# Refining a minibinder against Endozoicomonas VacJ

The target is VacJ from Endozoicomonas, or possibly one domain of it.

Target sequence: MKFVNRCVVNLKPAQPFINWVNTLGTDLPEDWSLEGGAYLLDEQNTEEELKIVIDQNAKAMMENELSAWEEDQTRWPLERSAEQLKTWFQVHVAVAGFDLSNDDLVRADLADLEVM

Starting minibinder: REIIVRLISRERDPDGRIYIWRIEAEGREYVIVWDRKAMIARVYDPDGNVYEFPTPPNTFLALKDALRVALR

Modelled complex:
């Protein structure tokens, strides 16, 4: 078991996000509880500092979730702020992360090209 | 240790149905073809093997599954 020096923010789709995906005309996931990313953020000394960092990254997290379903940004919701994120997703925070794998860690640079 | 995956290219048809990722890891190139409508991916490895498997419709989950197959 390995300790990871990151906090983990897990986003779980809430109904507004689910409704938006339904408008896209794509096939839908069999189980929405398996959707939503885990986002690794730098550790913070206080809960207040952690909330600030989460809010600072909220637009990026929301846009990453939207881009998994629609790359045409004109079809995204106009508002993508921290408050929008908290409406469209349940935000779960774990202040500690543990790696239980013995396998090599794979890292892929799959950045959204329009952000780079 | 860490395995670094590089994206060489990404192509998408005009309808957003077919995605093609060309990736490189540890000097080896792989091609991933994802049919989002069918929810099926294929991985072509550098040895000429082809692996086909079902995916979720989420792009990043499909790609994540394909990378796991490619690097097994």

All structures and binding effects described here are computed predictions, and only experiments could confirm them.

## Trial 1: I3->A + F60->R

The binder's I3, in its first strand, touches target D104 and V106 and makes backbone hydrogen bonds with L105 and R107. F60, in the binder's helix, rests against target N64 and A68.

The pair is predicted to be tolerated, and the starting design remains the parent sequence. A3 keeps the backbone bonds but loses D104, while R60 hydrogen-bonds to target N64 and S67 and forms a salt bridge with E114. A gain at one site may be cancelling a loss at the other.

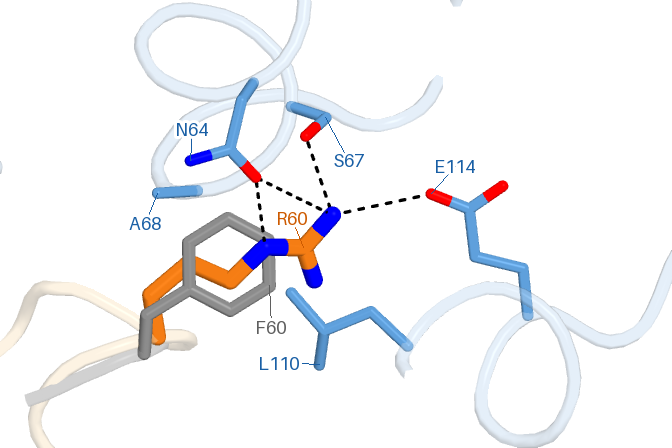
F60->R beside target N64, S67, A68 and E114, with the old side chain gray, the new one orange and target residues blue. Only one of the repeated predictions is pictured each time, with dashes for its possible hydrogen bonds; the text follows the consensus of the predictions, so the two can differ.

## Trial 2: Y19->E

Y19, in the binder's second strand, only grazes target E71.

The variant comes out behind in the prediction. E19 puts a negative charge near the already negative E71, so repulsion is the likely cause. Elsewhere, binder R36 loses its hold on target W69, and binder P57 loses target L28.

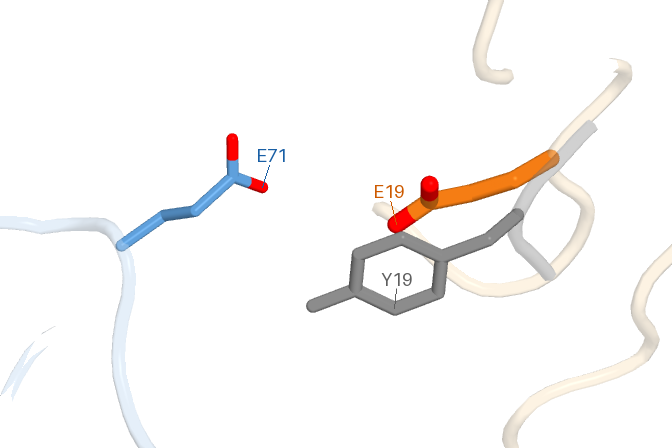
Y19->E next to target E71.

## Trial 3: R36->V + L67->V

The binder's loop residue R36 lies against target W69 and hydrogen-bonds to its backbone. L67, in the binder's helix, has only marginal contact with target A108.

Together the changes are predicted to be damaging, and the binder can no longer be placed reliably. Valine cannot make a side-chain hydrogen bond, and shortening L67 could loosen the binder's own core, but either change might be responsible.

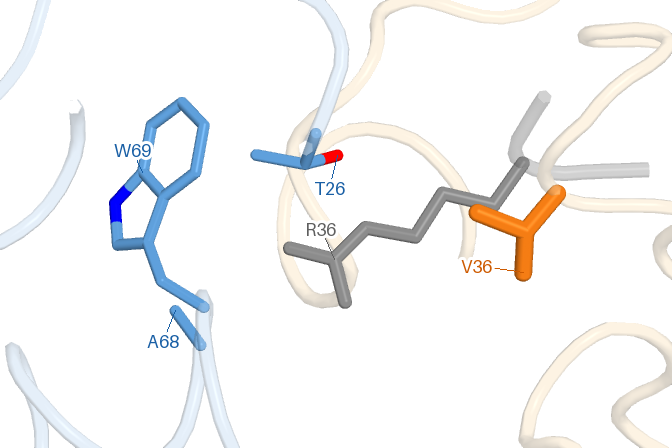
R36->V with target T26, A68 and W69.

## Trial 4: F60->Y

This change adds a hydroxyl to the binder ring that sits against N64 and A68 on a target helix.

The prediction is about level, so the parent sequence stays. Y60 keeps those contacts and adds hydrogen bonds to target S67 and E114. Such bonds may do little more than replace those the same groups would make with water.

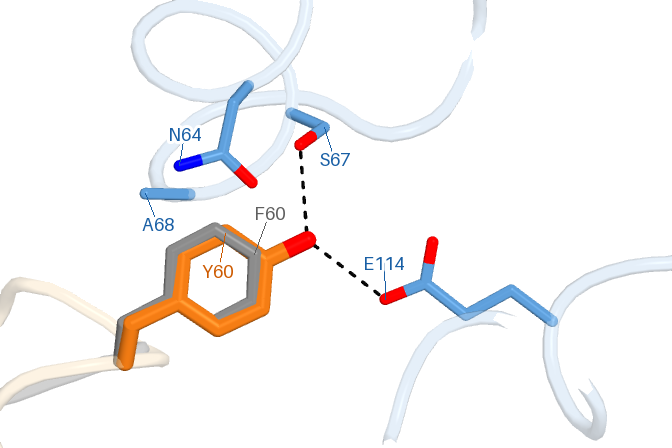
F60->Y with target N64, S67, A68 and E114.

## Trial 5: N58->Y

N58, in the loop leading into the binder's helix, hydrogen-bonds to target E35 and touches W69.

The modelled interface deteriorates, leaving no dependable placement from which to read new contacts. Tyrosine is probably too bulky to reproduce the short-range hydrogen bond that asparagine makes here.

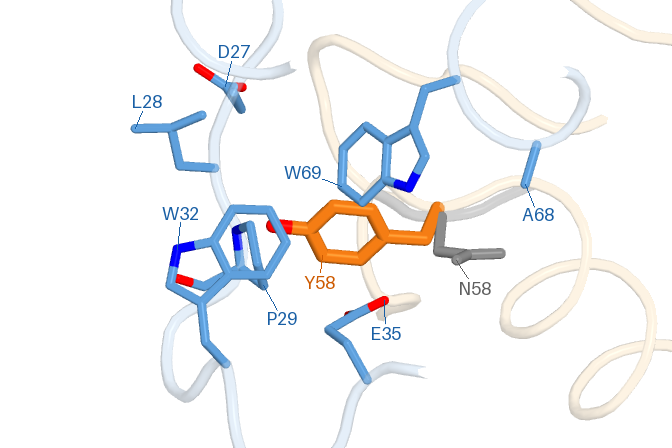
N58->Y overlaid on the parent sequence's pose, near target P29, W32, E35 and W69.

## Trial 6: I3->D + R10->Y

Both positions lie in the binder's first strand, where I3 contacts target D104 and V106, and R10 forms a salt bridge with target E71.

This variant comes out far behind in the prediction, and its position on the target is uncertain. Aspartate would bring a like charge toward D104, and tyrosine gives up the charge pairing with E71. Both are plausible costs, which this trial cannot separate.

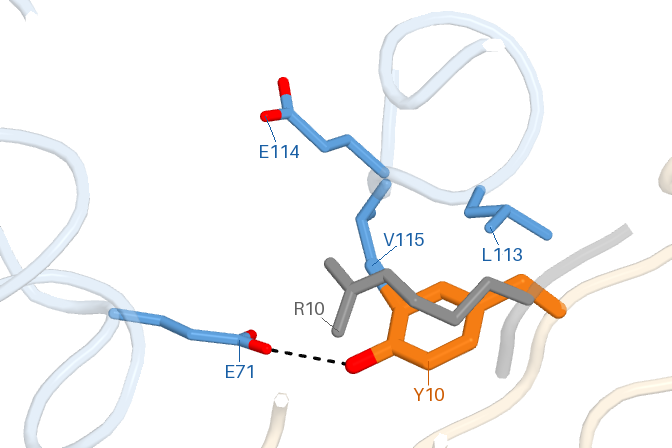
R10->Y with target E71, L113, E114 and V115.

## Trial 7: T59->I

T59, at the start of the binder's helix, touches target A68 and hydrogen-bonds to that residue's backbone through both its own backbone and its hydroxyl.

The change is predicted to be advantageous and enters the parent sequence. I59 gives up the hydroxyl bond but keeps the backbone one, and now reaches target E71 as well as A68. Binder Y19 gains a hydrogen bond to E71 and binder F60 meets target S67, although the binder's R36 no longer leans on target W69. The larger side chain seems to fill this spot well enough to outweigh the lost bond.

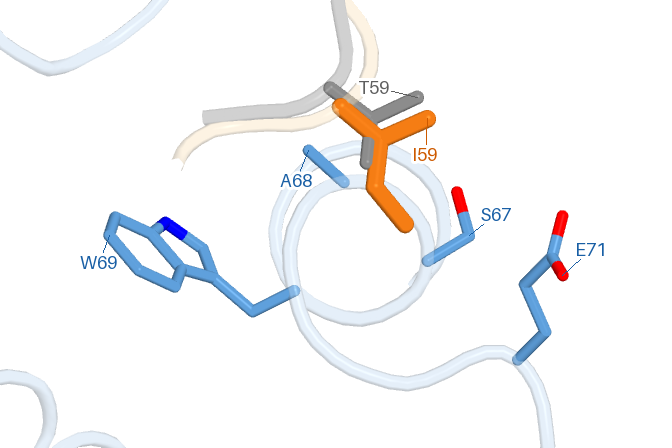
T59->I with target S67, A68, W69 and E71.

## Trial 8: F60->K

In the new parent sequence, binder F60 lies against target N64, S67 and A68.

With lysine the modelled interface improves, and K60 is carried forward. It preserves those contacts, hydrogen-bonds to N64 and S67, and forms a salt bridge with target E114. A flexible chain with a charged tip probably suits this polar patch better than either the phenylalanine or the tyrosine ring.

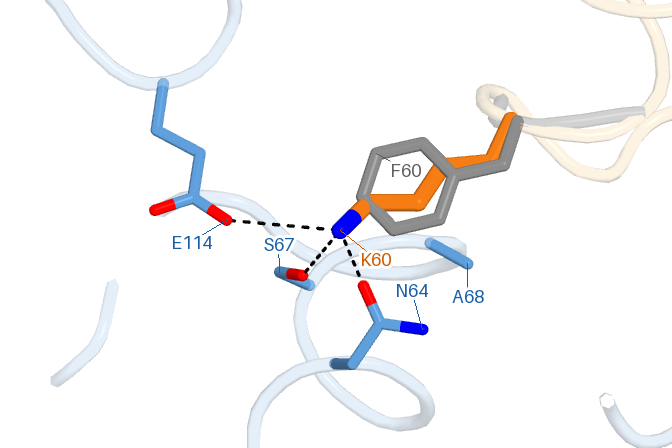
F60->K with target N64, S67, A68 and E114.

## Trial 9: V5->K + L61->A

Binder V5 pairs its backbone with target R107 and touches A108. L61, in the binder's helix, just brushes target E35.

The combination is predicted to be severely damaging. K5 contacts target V106 in place of its former partners, and A61 has no consistent partner. Binder residues 1 to 3 also lose packing against target D104 and L105. This suggests that lysine disturbs the strand pairing, though L61->A may contribute.

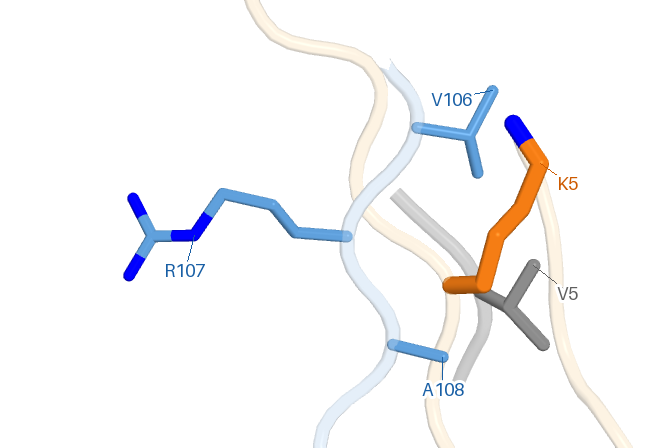
V5->K with target V106, R107 and A108.

## Trial 10: I4->T

I4, in the binder's first strand, rests against target R107.

Threonine comes out behind in the prediction and makes no lasting contact with the target. It is branched like isoleucine, but smaller and more polar, so it probably covers the hydrocarbon part of the arginine less well.

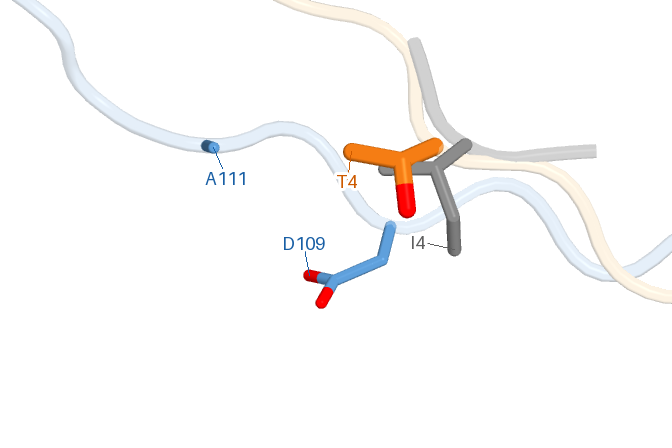
I4->T near target D109 and A111, with the earlier binder overlaid on the new pose.

## Trial 11: E2->V + I3->W

Binder E2 touches target L105 and forms a salt bridge with R107. Its neighbour I3 contacts target D104 and V106.

The modelled interface deteriorates. V2 touches R107 without pairing charges, and W3 keeps its backbone bonds and V106 but loses D104. Binder I4 also loses R107, while binder V5 gains a backbone bond to target D109. The missing salt bridge, an awkwardly large ring, or both could explain the result.

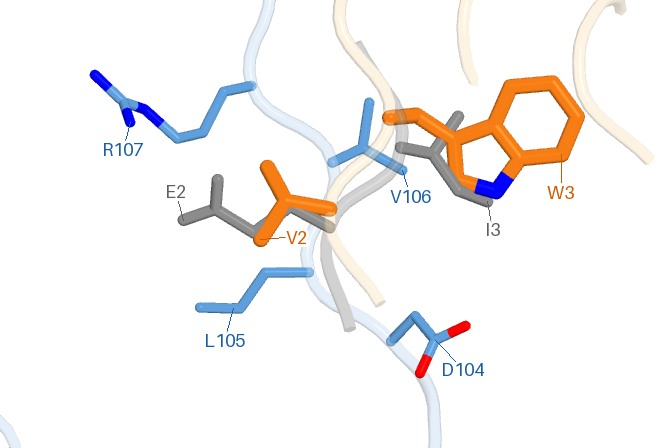
E2->V + I3->W along target D104, L105, V106 and R107.

## Trial 12: L7->M + P57->Y

L7, in the binder's first strand, touches target L113. The binder's loop residue P57 nestles among target D27, L28, P29 and W69.

The pair is predicted to be damaging. M7 still touches L113, whereas Y57 keeps W69 but trades the D27 to P29 stretch for target T26. Binder N58 loses its hydrogen bond to target E35. The contacts point toward position 57, although a double change cannot establish that.

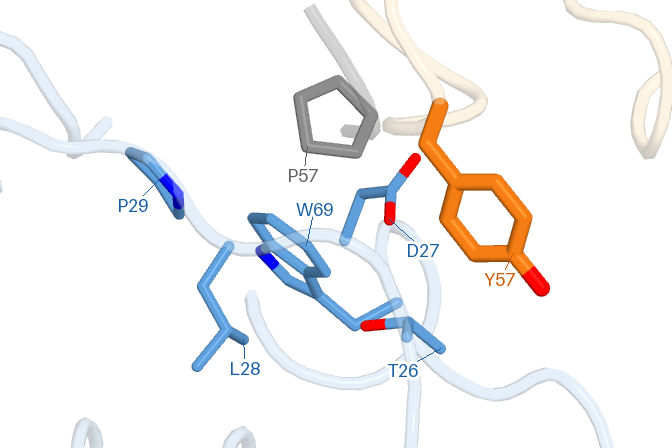
P57->Y with target T26, D27, L28, P29 and W69.

## Trial 13: I59->R

Binder I59 contacts target A68 and E71, with a backbone hydrogen bond to A68.

Arginine is predicted to be tolerated, and the parent sequence keeps isoleucine. R59 retains the backbone bond and the E71 contact, adding salt bridges to target E71 and E114 and a hydrogen bond to the S67 backbone. The cost of ordering and desolvating a long charged side chain may offset these gains.

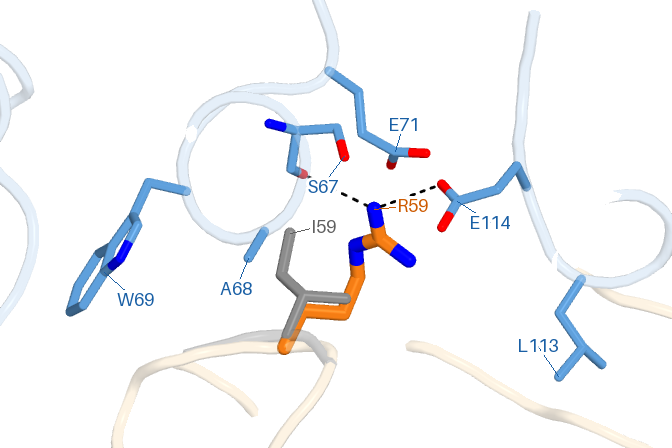
I59->R with target S67, A68, E71 and E114.

## Trial 14: P57->Y

Here the binder proline that touches target D27, L28, P29 and W69 is replaced on its own.

The variant comes out behind in the prediction, so this change can do harm without L7->M. Y57 again contacts target T26 and W69, and binder N58 again loses its bond to target E35. Proline's compact, rigid ring probably both fits the target loop and holds N58 in position.

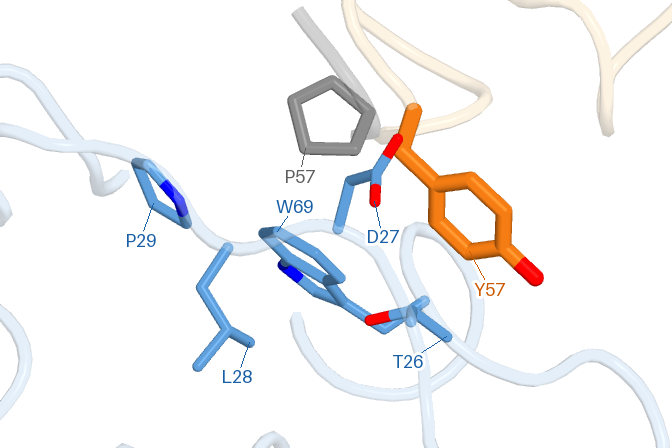
P57->Y beside the target's T26 to P29 loop and W69.

## Trial 15: R36->K + P57->S

Binder R36 now touches target T26 and hydrogen-bonds to the W69 backbone. Binder P57 sits between W69 and the target's D27 to P29 stretch.

The modelled interface deteriorates. K36 keeps the W69 bond but loses T26, and S57 exchanges proline's packing for a hydrogen bond to the D27 backbone. The bond from binder N58 to target E35 disappears, as it does with tyrosine. That supports a loop-shaping role for proline, though R36->K may share the blame.

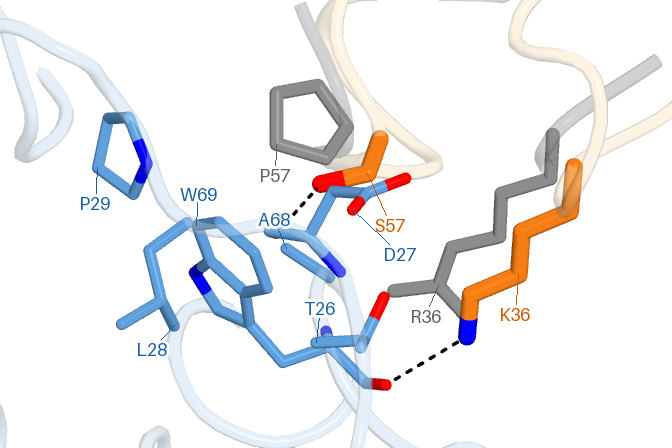
R36->K + P57->S with target T26, D27, L28, P29 and W69.

## Trial 16: L7->F + M39->L

Binder L7 contacts only target L113, while M39, in the binder's fourth strand, touches target D27.

The pair comes out ahead in the prediction, and both changes join the parent sequence. F7 reaches target A108, D109, L110, D112, L113 and M116, while L39 simply keeps D27. The broad ring lying against the target's partly hydrophobic C-terminal region is the likelier explanation, but neither change is tested alone.

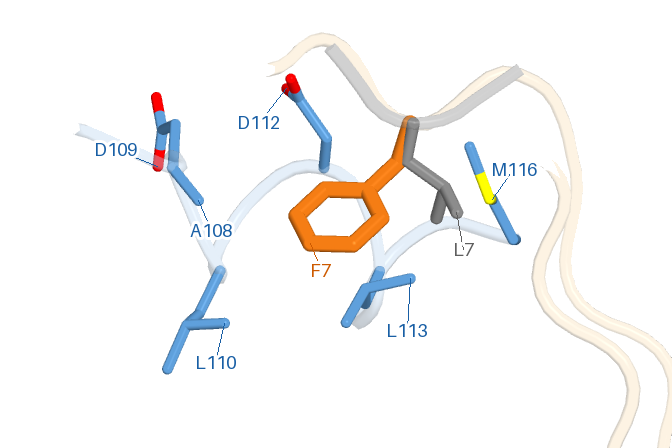
L7->F with target A108, D109, L110, D112, L113 and M116.

## Trial 17: E2->A + L61->F

Binder E2 touches target L105 and R107, forming a salt bridge with the latter. Binder L61 scarcely reaches target E35.

The changes are predicted to be tolerated but are not carried forward. A2 retains only contact with R107, binder R1 loses its backbone bond to L105, and F61 settles against E35. The new packing may compensate, or the salt bridge may simply matter little.

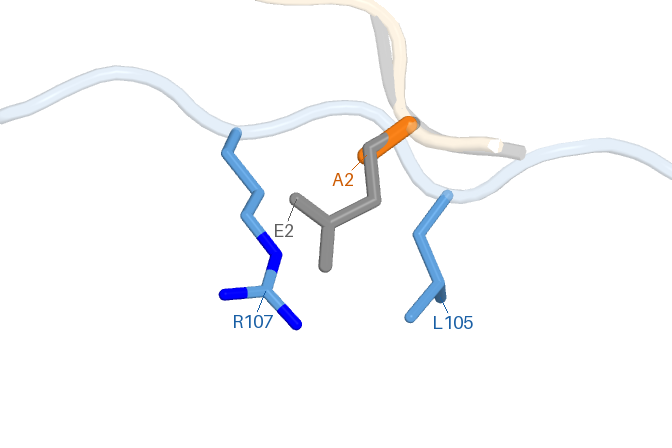
E2->A with target L105 and R107.

## Trial 18: I3->A + K60->R

Binder I3 touches target D104 and V106 and pairs with the L105 and R107 backbones. Binder K60 lies along target N64, S67 and A68, hydrogen-bonding to N64 and S67.

The modelled interface deteriorates sharply. A3 keeps only the backbone bond to R107, and R60 keeps an N64 bond and the A68 contact but loses S67. Binder I4, Y19 and P57 lose interactions too. The same residues are tolerated in trial 1, perhaps because arginine there replaces phenylalanine, whereas here it displaces the more favorable lysine.

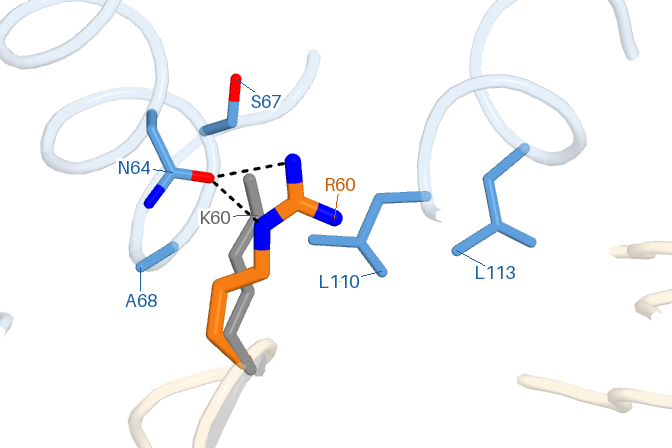
K60->R with target N64, S67, A68, L110 and L113.

## Trial 19: I3->Q

This change puts a polar, unbranched side chain where binder I3 meets target D104 and V106.

It is predicted to be damaging. Q3 keeps the backbone bonds and V106 but loses D104, as alanine and tryptophan do. Isoleucine's shape and its preference for strands probably suit this site better.

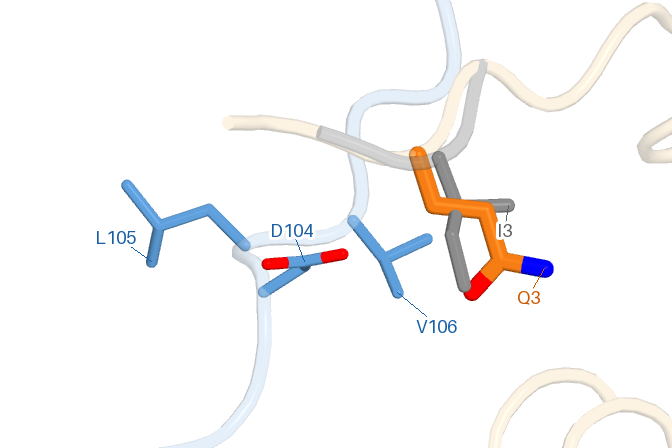
I3->Q with target D104, L105 and V106.

## The final design and what the predictions favor

The best design is the one from trial 16, carrying L7->F + M39->L + T59->I + F60->K. It comes out far ahead of the start in the prediction, with a confidently modelled interface.

Final sequence: REIIVRFISRERDPDGRIYIWRIEAEGREYVIVWDRKALIARVYDPDGNVYEFPTPPNIKLALKDALRVALR

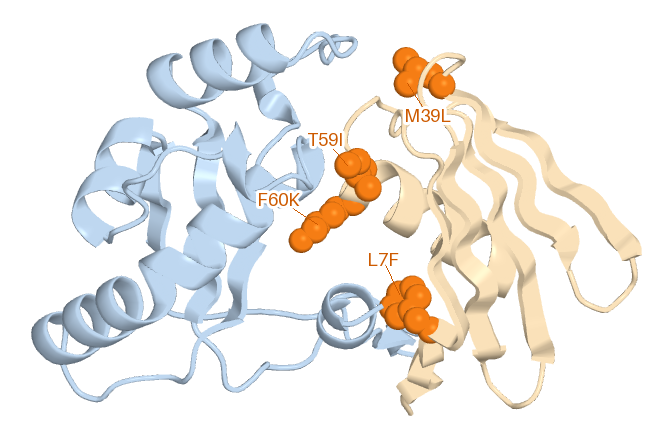
The final complex, with the target pale blue, the binder pale orange and side chains that differ from the start as orange spheres.

The predictions favor a binder strand paired with target L105 to R107, carrying branched hydrophobic residues at binder positions 3, 4 and 5. Single changes support I3 and I4, while the case for V5 rests on a double change. So does the case for an aromatic ring at binder position 7, facing target L110, L113 and M116.

Around target N64 to E71, they favor a side chain larger than threonine at binder position 59, where isoleucine and arginine do about equally well, and lysine at 60. Target E71 is met by the binder's positive R10 and R12 and the hydrogen-bond donor Y19. Near target W69, the preferred binder arrangement keeps R36 bonded to the target backbone, P57 against target D27 to P29, and N58 bonded to target E35.

The predictions argue against an acidic residue facing target E71, polar replacements at binder positions 3 to 5, and bulky tyrosine at 57 or 58. Added hydrogen bonds and salt bridges do not reliably improve the modelled interface, and they look most useful where the existing packing is preserved.